Nanobody substitutions against a bacterial T9SS type A sorting domain

Target sequence: MPTEYKLEQNYPNPFNPSTIISYQLPKAGNVTLKVFDVLGREVATLVDEFRTAGSYEVEFNPASSIKNPASGIYFYQLKAGEFVETKKMLLLK

Starting nanobody (VHH): QVQLVESGGGLVQVGGSLRLSCVVSGSVFGLLLMGWYRQAPGKRREMVADIWIVGNANYAGSVKGRFTISRDNAKKTSYLQMNNVKPEDTGVYYCRLMDEDDYWGQGTQVTVSS

The target is a bacterial T9SS type A sorting domain-containing protein, and the sequence may cover just one domain of it. The site combines strand residues F36, I73, F75, Q77 and F83 through K88 with loop residues E4, D37 through G40 and E82. Numbering runs sequentially along each chain, with no antibody scheme applied. All structures here are modelled, and every statement about binding is a prediction drawn from those models, not a measurement.

In the starting design, the nanobody's L32 and L33 (CDR1), W52 (CDR2) and M98 (CDR3) surround the target's F75. Its framework residue M47 rests on the target's V84, while its R44 and R96 form salt bridges with the target's E4 and E85, respectively. Each mutant is built on and compared with the baseline, the best design so far. Substituted positions always belong to the nanobody, and the residues they touch belong to the target.

The first mutant changes L to V at position 32 in CDR1, where the leucine lies against V38 and F75. Predicted affinity holds steady, and the baseline stays. Valine reaches the same partners, so a smaller hydrophobic side chain appears to suffice. Elsewhere, the nanobody's D50 and N58 gain hydrogen bonds to the target's Q77 and K79, and its L33 loses touch with F75, with no net effect.

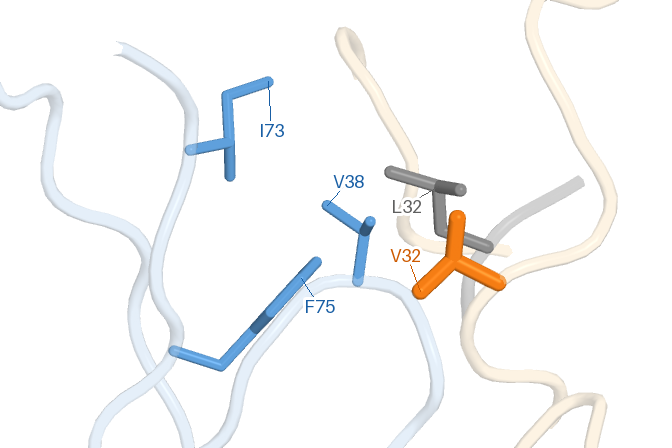
L to V at position 32 beside the target's V38, I73 and F75, with the old side chain in gray, the new one in orange and target residues in blue. These views use one predicted model apiece and draw its polar contacts as dashes; a bond that most other predictions lack is treated as absent in the text.

Next door, L to A at position 33 replaces a leucine that contacts F75 and T86. The modelled interaction gets weaker, and the leucine is kept. The mutant cannot be placed reliably on the target. Alanine's lone methyl group probably leaves a gap where leucine fills the space against the strands.

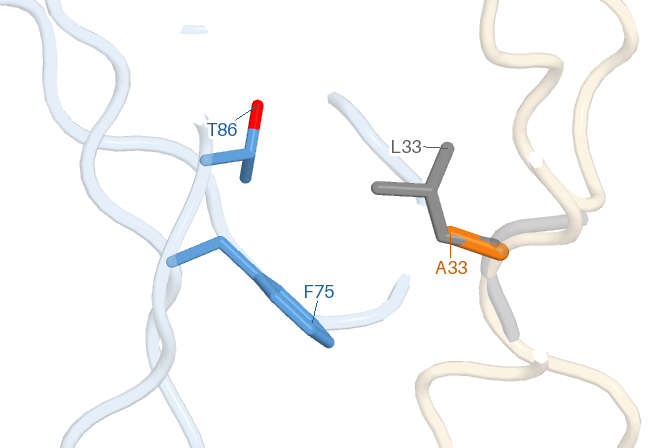
L to A at position 33, with the target's F75 and T86.

L to R at position 32 puts arginine in place of the leucine touching V38 and F75. This mutant underperforms in silico and is dropped. Its binding geometry is uncertain, but since valine is tolerated here, the likely problem is a long, charged side chain on a nonpolar patch that offers nothing to replace the water around the charge.

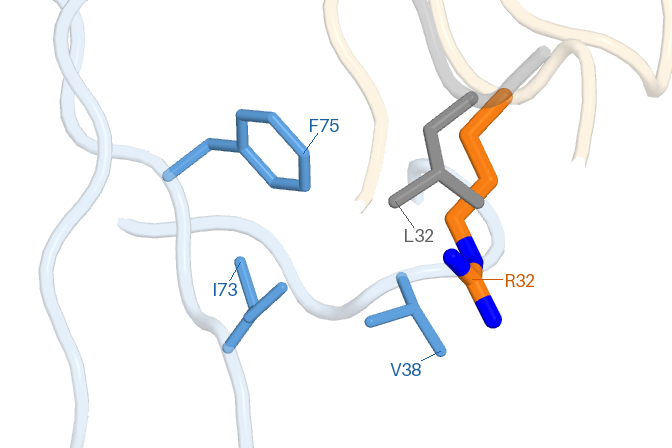
L to R at position 32, with the target's V38, I73 and F75.

In CDR3, D to N at position 101 removes the charge from an aspartate that only grazes K88. The prediction is essentially unchanged, as is the baseline. Asparagine grazes K88 too, suggesting that the charge contributes little. The model also loses the nanobody's L33 contact with F75 and its R96 salt bridge to E85, without an evident cost.

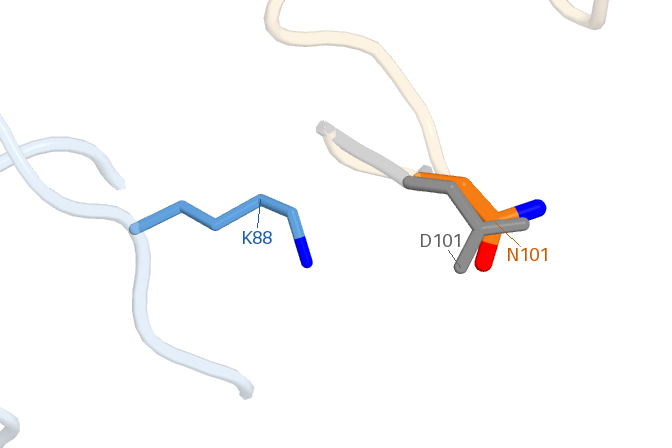
D to N at position 101, with the target's K88.

D to E at position 101 lengthens the same aspartate at the fringe of K88 while keeping its charge. The mutant comes out level in the prediction and is not adopted. The extra reach yields no salt bridge, only the same glancing contact, so this position seems peripheral.

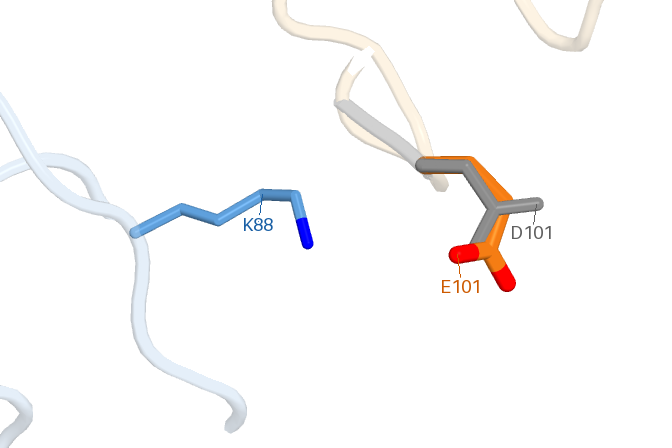
D to E at position 101, with the target's K88.

The next mutant combines L to E at position 32 with V to E at position 54 in CDR2. The leucine covers V38 and F75, and the valine leans on L39. Predicted affinity falls, and neither substitution is kept. The model finds no dependable arrangement for the complex. Both carboxylates would face hydrophobic side chains, so either could be responsible, although the result at position 32 echoes that of arginine.

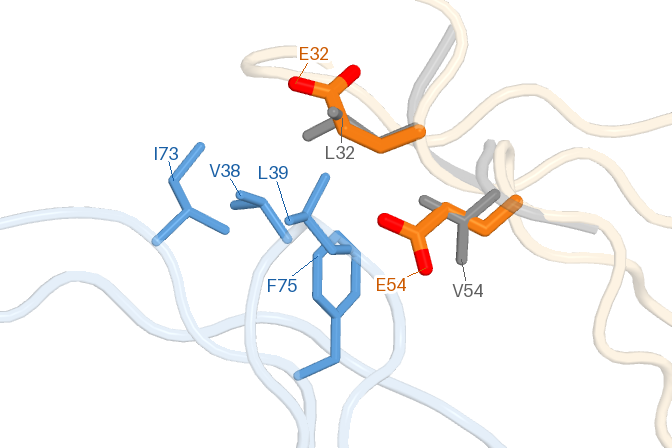
L to E at position 32 and V to E at position 54, with the target's V38, L39, I73 and F75.

I to V at position 53 shortens a CDR2 isoleucine that brushes V38 and L39. The mutant performs about the same in silico, and isoleucine stays. Valine still brushes V38 but no longer L39, a contact apparently too marginal to matter in this baseline.

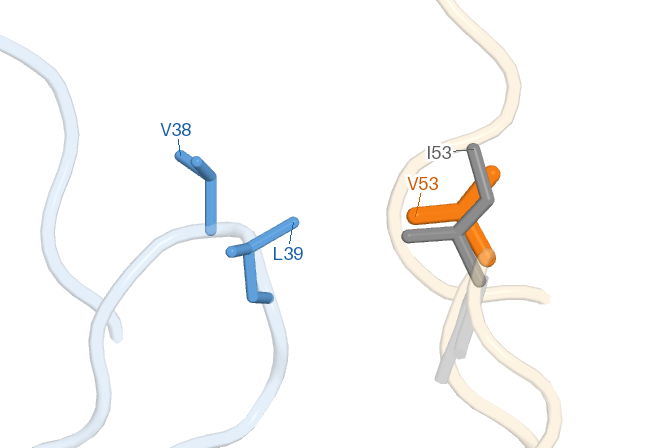
I to V at position 53, with the target's V38 and L39.

M to L at position 98 alters the CDR3 residue that lies across F75, T86, K87 and K88. The modelled interaction gets stronger, and this mutant becomes the baseline. Leucine keeps the same partners, while the nanobody's E100 gains contact with I73 and its L33 loses contact with F75. Leucine is branched and less flexible than methionine, so it may fit the aromatic ring and the nonpolar parts of its neighbours more snugly, with less freedom lost on binding.

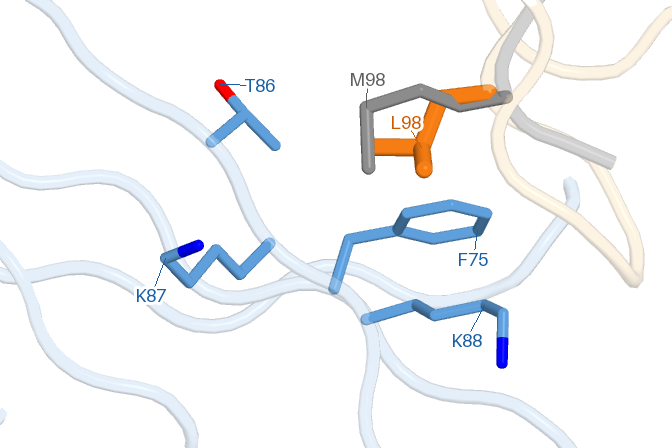
M to L at position 98, with the target's F75, T86, K87 and K88.

V to S at position 54 is next paired with D to S at position 99. The valine rests on L39, and the CDR3 aspartate skims I73, F75 and K88. The pair comes out ahead in the prediction, and both serines enter the baseline. S54 makes a hydrogen bond to the backbone of L39, the nanobody's I53 settles against L39, and its E100 gives up the I73 contact. S99 skims the same residues as before. A small hydroxyl plausibly suits the loop's exposed backbone, and removing a charge near I73 and F75 may also help, but the two effects cannot be separated.

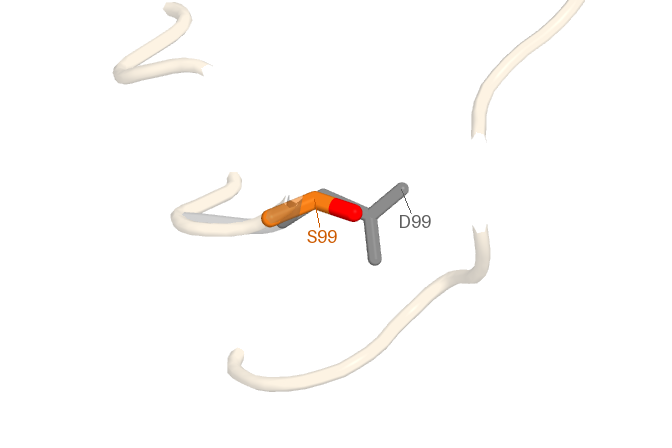
D to S at position 99, with no target residue near enough to be drawn.

N to G at position 58 removes a CDR2 side chain that has no persistent contact with the target. Predicted affinity rises, and the glycine is carried forward. It makes no lasting contact either, so the contacts do not explain the gain. An indirect effect through glycine's greater backbone freedom is one possibility.

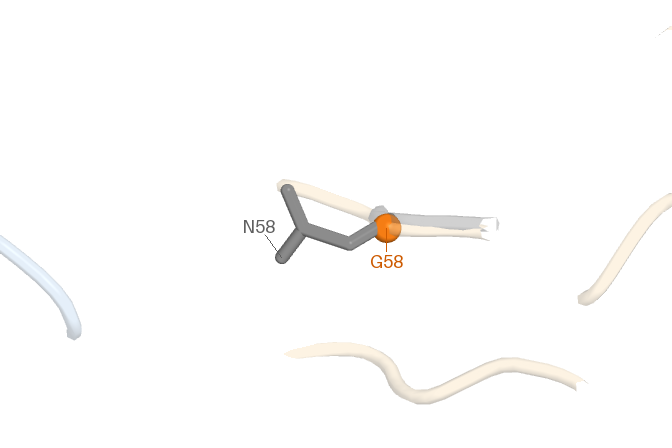
N to G at position 58, with no target residue within drawing range.

N to V at position 56 replaces another CDR2 asparagine that does not consistently reach the target. The modelled interaction is about as strong as before, so the baseline stands. Valine finds no regular partner either, and its hydrophobic surface presumably has nothing to cover.

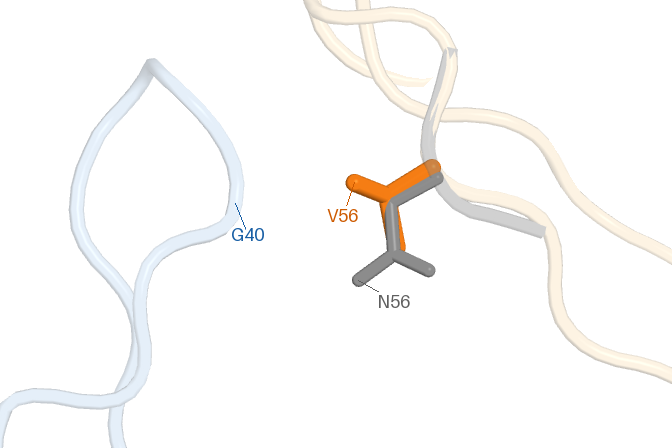
N to V at position 56, with the target's G40.

R to Q at position 96 and E to Q at position 100 together neutralise two CDR3 charges. The arginine forms a salt bridge with E85 and a hydrogen bond to the T86 backbone, and the glutamate has a backbone hydrogen bond with K88. This mutant is expected to be a much weaker binder and is discarded. Q100 keeps its bond, whereas Q96 has no stable hold on the target. That points to the loss of arginine's reach and charge, though neither substitution is tested alone, and the salt bridge also disappears in the N101 mutant without harm.

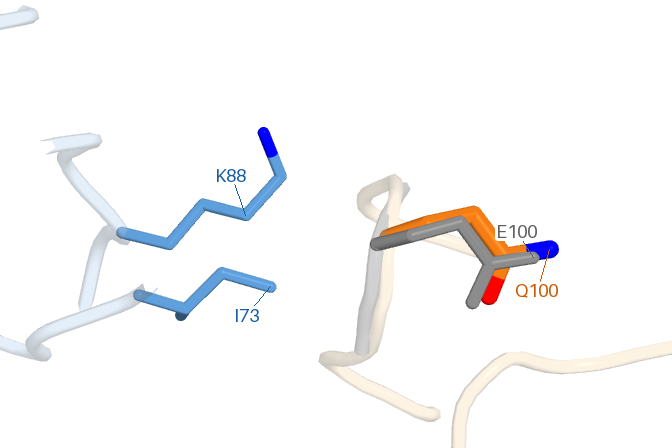
E to Q at position 100, with the target's I73 and K88.

W to F at position 52 comes with L to M at position 98. The CDR2 tryptophan spans F36, G40 and F75, and the leucine lies across F75 and T86 through K88. The mutant comes out behind in the prediction, and the baseline is retained. Both new residues keep the old partners, and F52 adds L39. In the nanobody, L33 shifts from T86 to F75, and S54 takes over the packing against L39 from I53. Returning to methionine undoes an earlier gain and could account for the decline, so the effect of the smaller ring remains open.

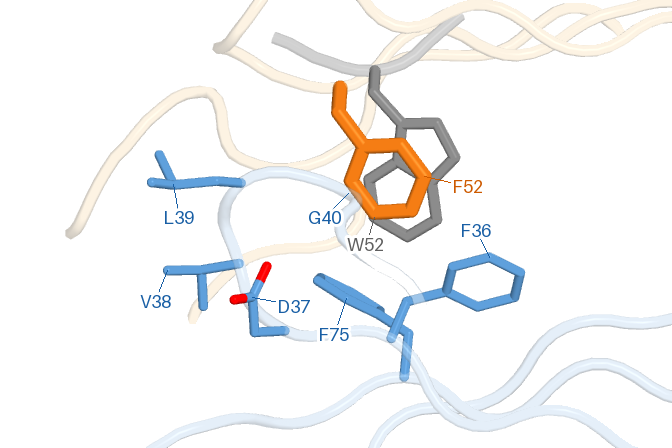
W to F at position 52, with the target's F36 through G40 and F75.

Another mutant joins S to V at position 54 with L to E at position 98, replacing the serine bonded to the L39 backbone and the leucine over F75 and T86 through K88. Predicted affinity falls sharply, and both substitutions are rejected. No trustworthy model of the complex emerges. Valine is compatible with the earlier baselines, so glutamate is the likelier cause: despite the nearby lysines, it would press a charge against F75. Loss of the serine's hydrogen bond may add to the cost.

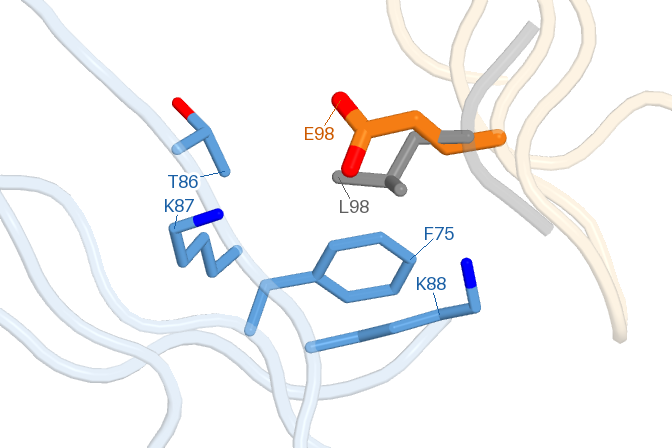
L to E at position 98, with the target's F75, T86, K87 and K88.

F to W at position 29 in CDR1 is combined with E to D at position 100. In this baseline the phenylalanine sits against I73, and the glutamate has its backbone hydrogen bond with K88. The modelled interaction weakens, so neither is carried forward. W29 has no consistent partner, and D100 loses the bond, only glancing off I73 and K88. The larger ring may fit poorly and the shorter acid may shift CDR3, but their shares of the loss are unknown.

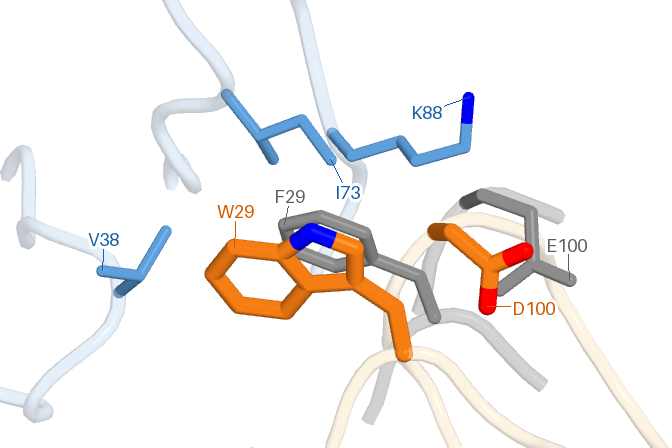
E to D at position 100 and F to W at position 29, with the target's V38, I73 and K88.

L to S at position 98 puts a small polar residue in place of the leucine on F75, T86, K87 and K88. The mutant underperforms by a wide margin in silico, and leucine stays. Serine only just reaches F75 and K88, and the nanobody's E100 loses its bond with K88. New contacts from the nanobody's L33 to F75 and W52 to L39, and a salt bridge from its D102 to K88, do not compensate. Hydrophobic bulk at position 98 appears to support the surrounding interface.

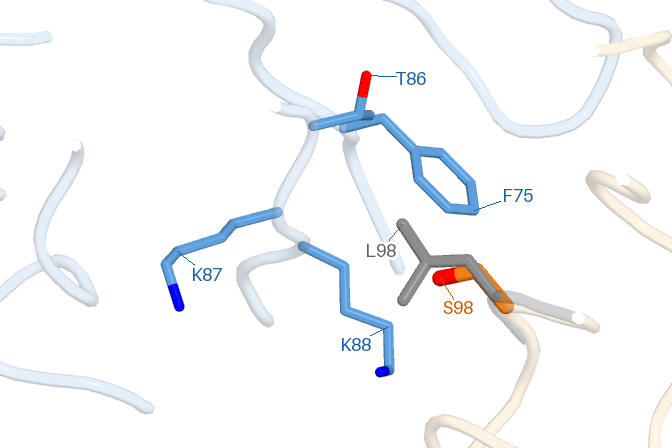
L to S at position 98, with the target's F75, T86, K87 and K88.

W to K at position 52 replaces the ring system covering F36, G40 and F75. The modelled interaction gets far weaker, and the tryptophan is kept. The mutant's position on the target cannot be established. Glycine's lack of a side chain lets a flat ring lie close to the loop between the phenylalanines, and a flexible, charged lysine is probably a poor substitute.

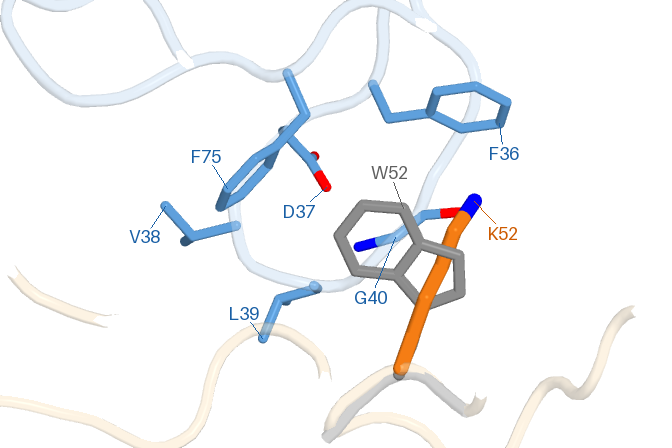
W to K at position 52, with the mutant laid onto the earlier design's pose beside the target's F36 through G40 and F75.

L to Y at position 98 introduces an aromatic ring where leucine meets F75 and T86 through K88. The mutant comes out far behind in the prediction and is set aside. It yields no convincing bound structure. Tyrosine is likely too large and rigid here, which together with the other variants suggests a space suited to a medium-sized aliphatic side chain.

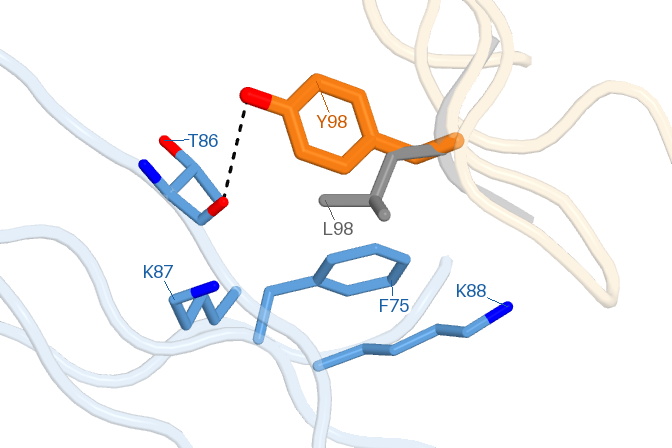
L to Y at position 98, with the target's F75, T86, K87 and K88.

D to Q at position 50 changes a CDR2 aspartate in light contact with Q77 and T86. The mutant is expected to be a weaker binder, and aspartate stays. Glutamine touches the same residues just as lightly, so the contacts leave the decline unexplained.

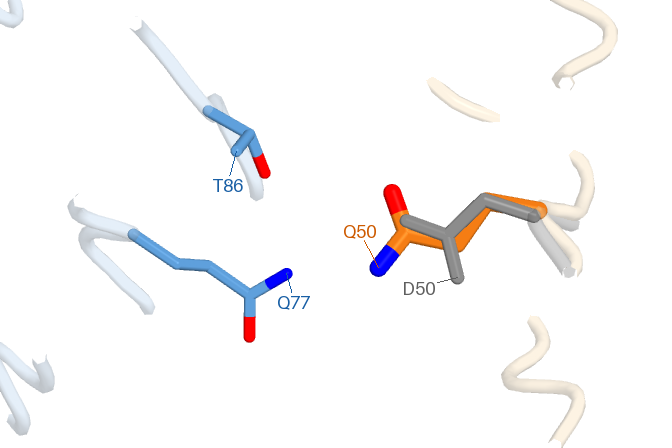
D to Q at position 50, with the target's Q77 and T86.

The best design overall carries M to L at position 98, V to S at position 54, D to S at position 99 and N to G at position 58. It is expected to be a much stronger binder than the starting nanobody, and its interface is modelled with confidence.

Final nanobody: QVQLVESGGGLVQVGGSLRLSCVVSGSVFGLLLMGWYRQAPGKRREMVADIWISGNAGYAGSVKGRFTISRDNAKKTSYLQMNNVKPEDTGVYYCRLLSEDDYWGQGTQVTVSS

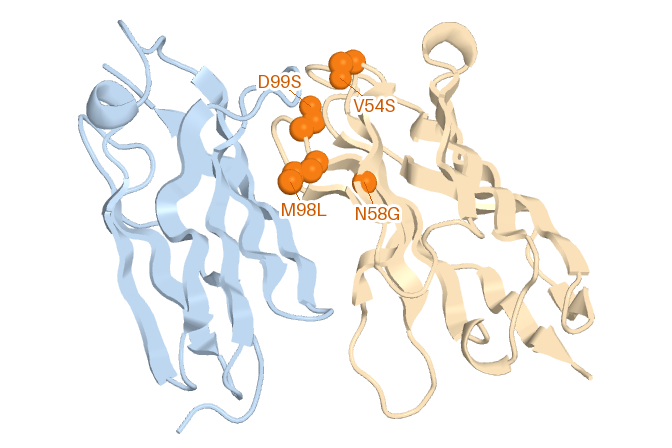
The whole final complex, with the target in pale blue, the nanobody in pale orange and the side chains that differ from the start as orange spheres.

The predictions favor a nanobody that covers the hydrophobic surface around the target's F75 with side chains of matching size. That means leucine at position 98, a large flat ring such as tryptophan at 52, leucine or valine at 32, and leucine at 33, which rests on T86 in the final model. Around this core, the nanobody's F29, M47 and I53 cover the target's I73, V84 and L39, respectively.

The favored polar contacts are arginine at position 96 to the target's E85 and T86 backbone, serine at 54 to its L39 backbone, and the backbone hydrogen bond between position 100 and its K88. Serine at 99, glycine at 58 and aspartate at 50 belong to the best design for less certain reasons, while positions 56 and 101 tolerate the changes tried. The predictions argue against charges at 32, 52 and 98, against alanine at 33, and against either a small polar residue or a bulky aromatic one at 98.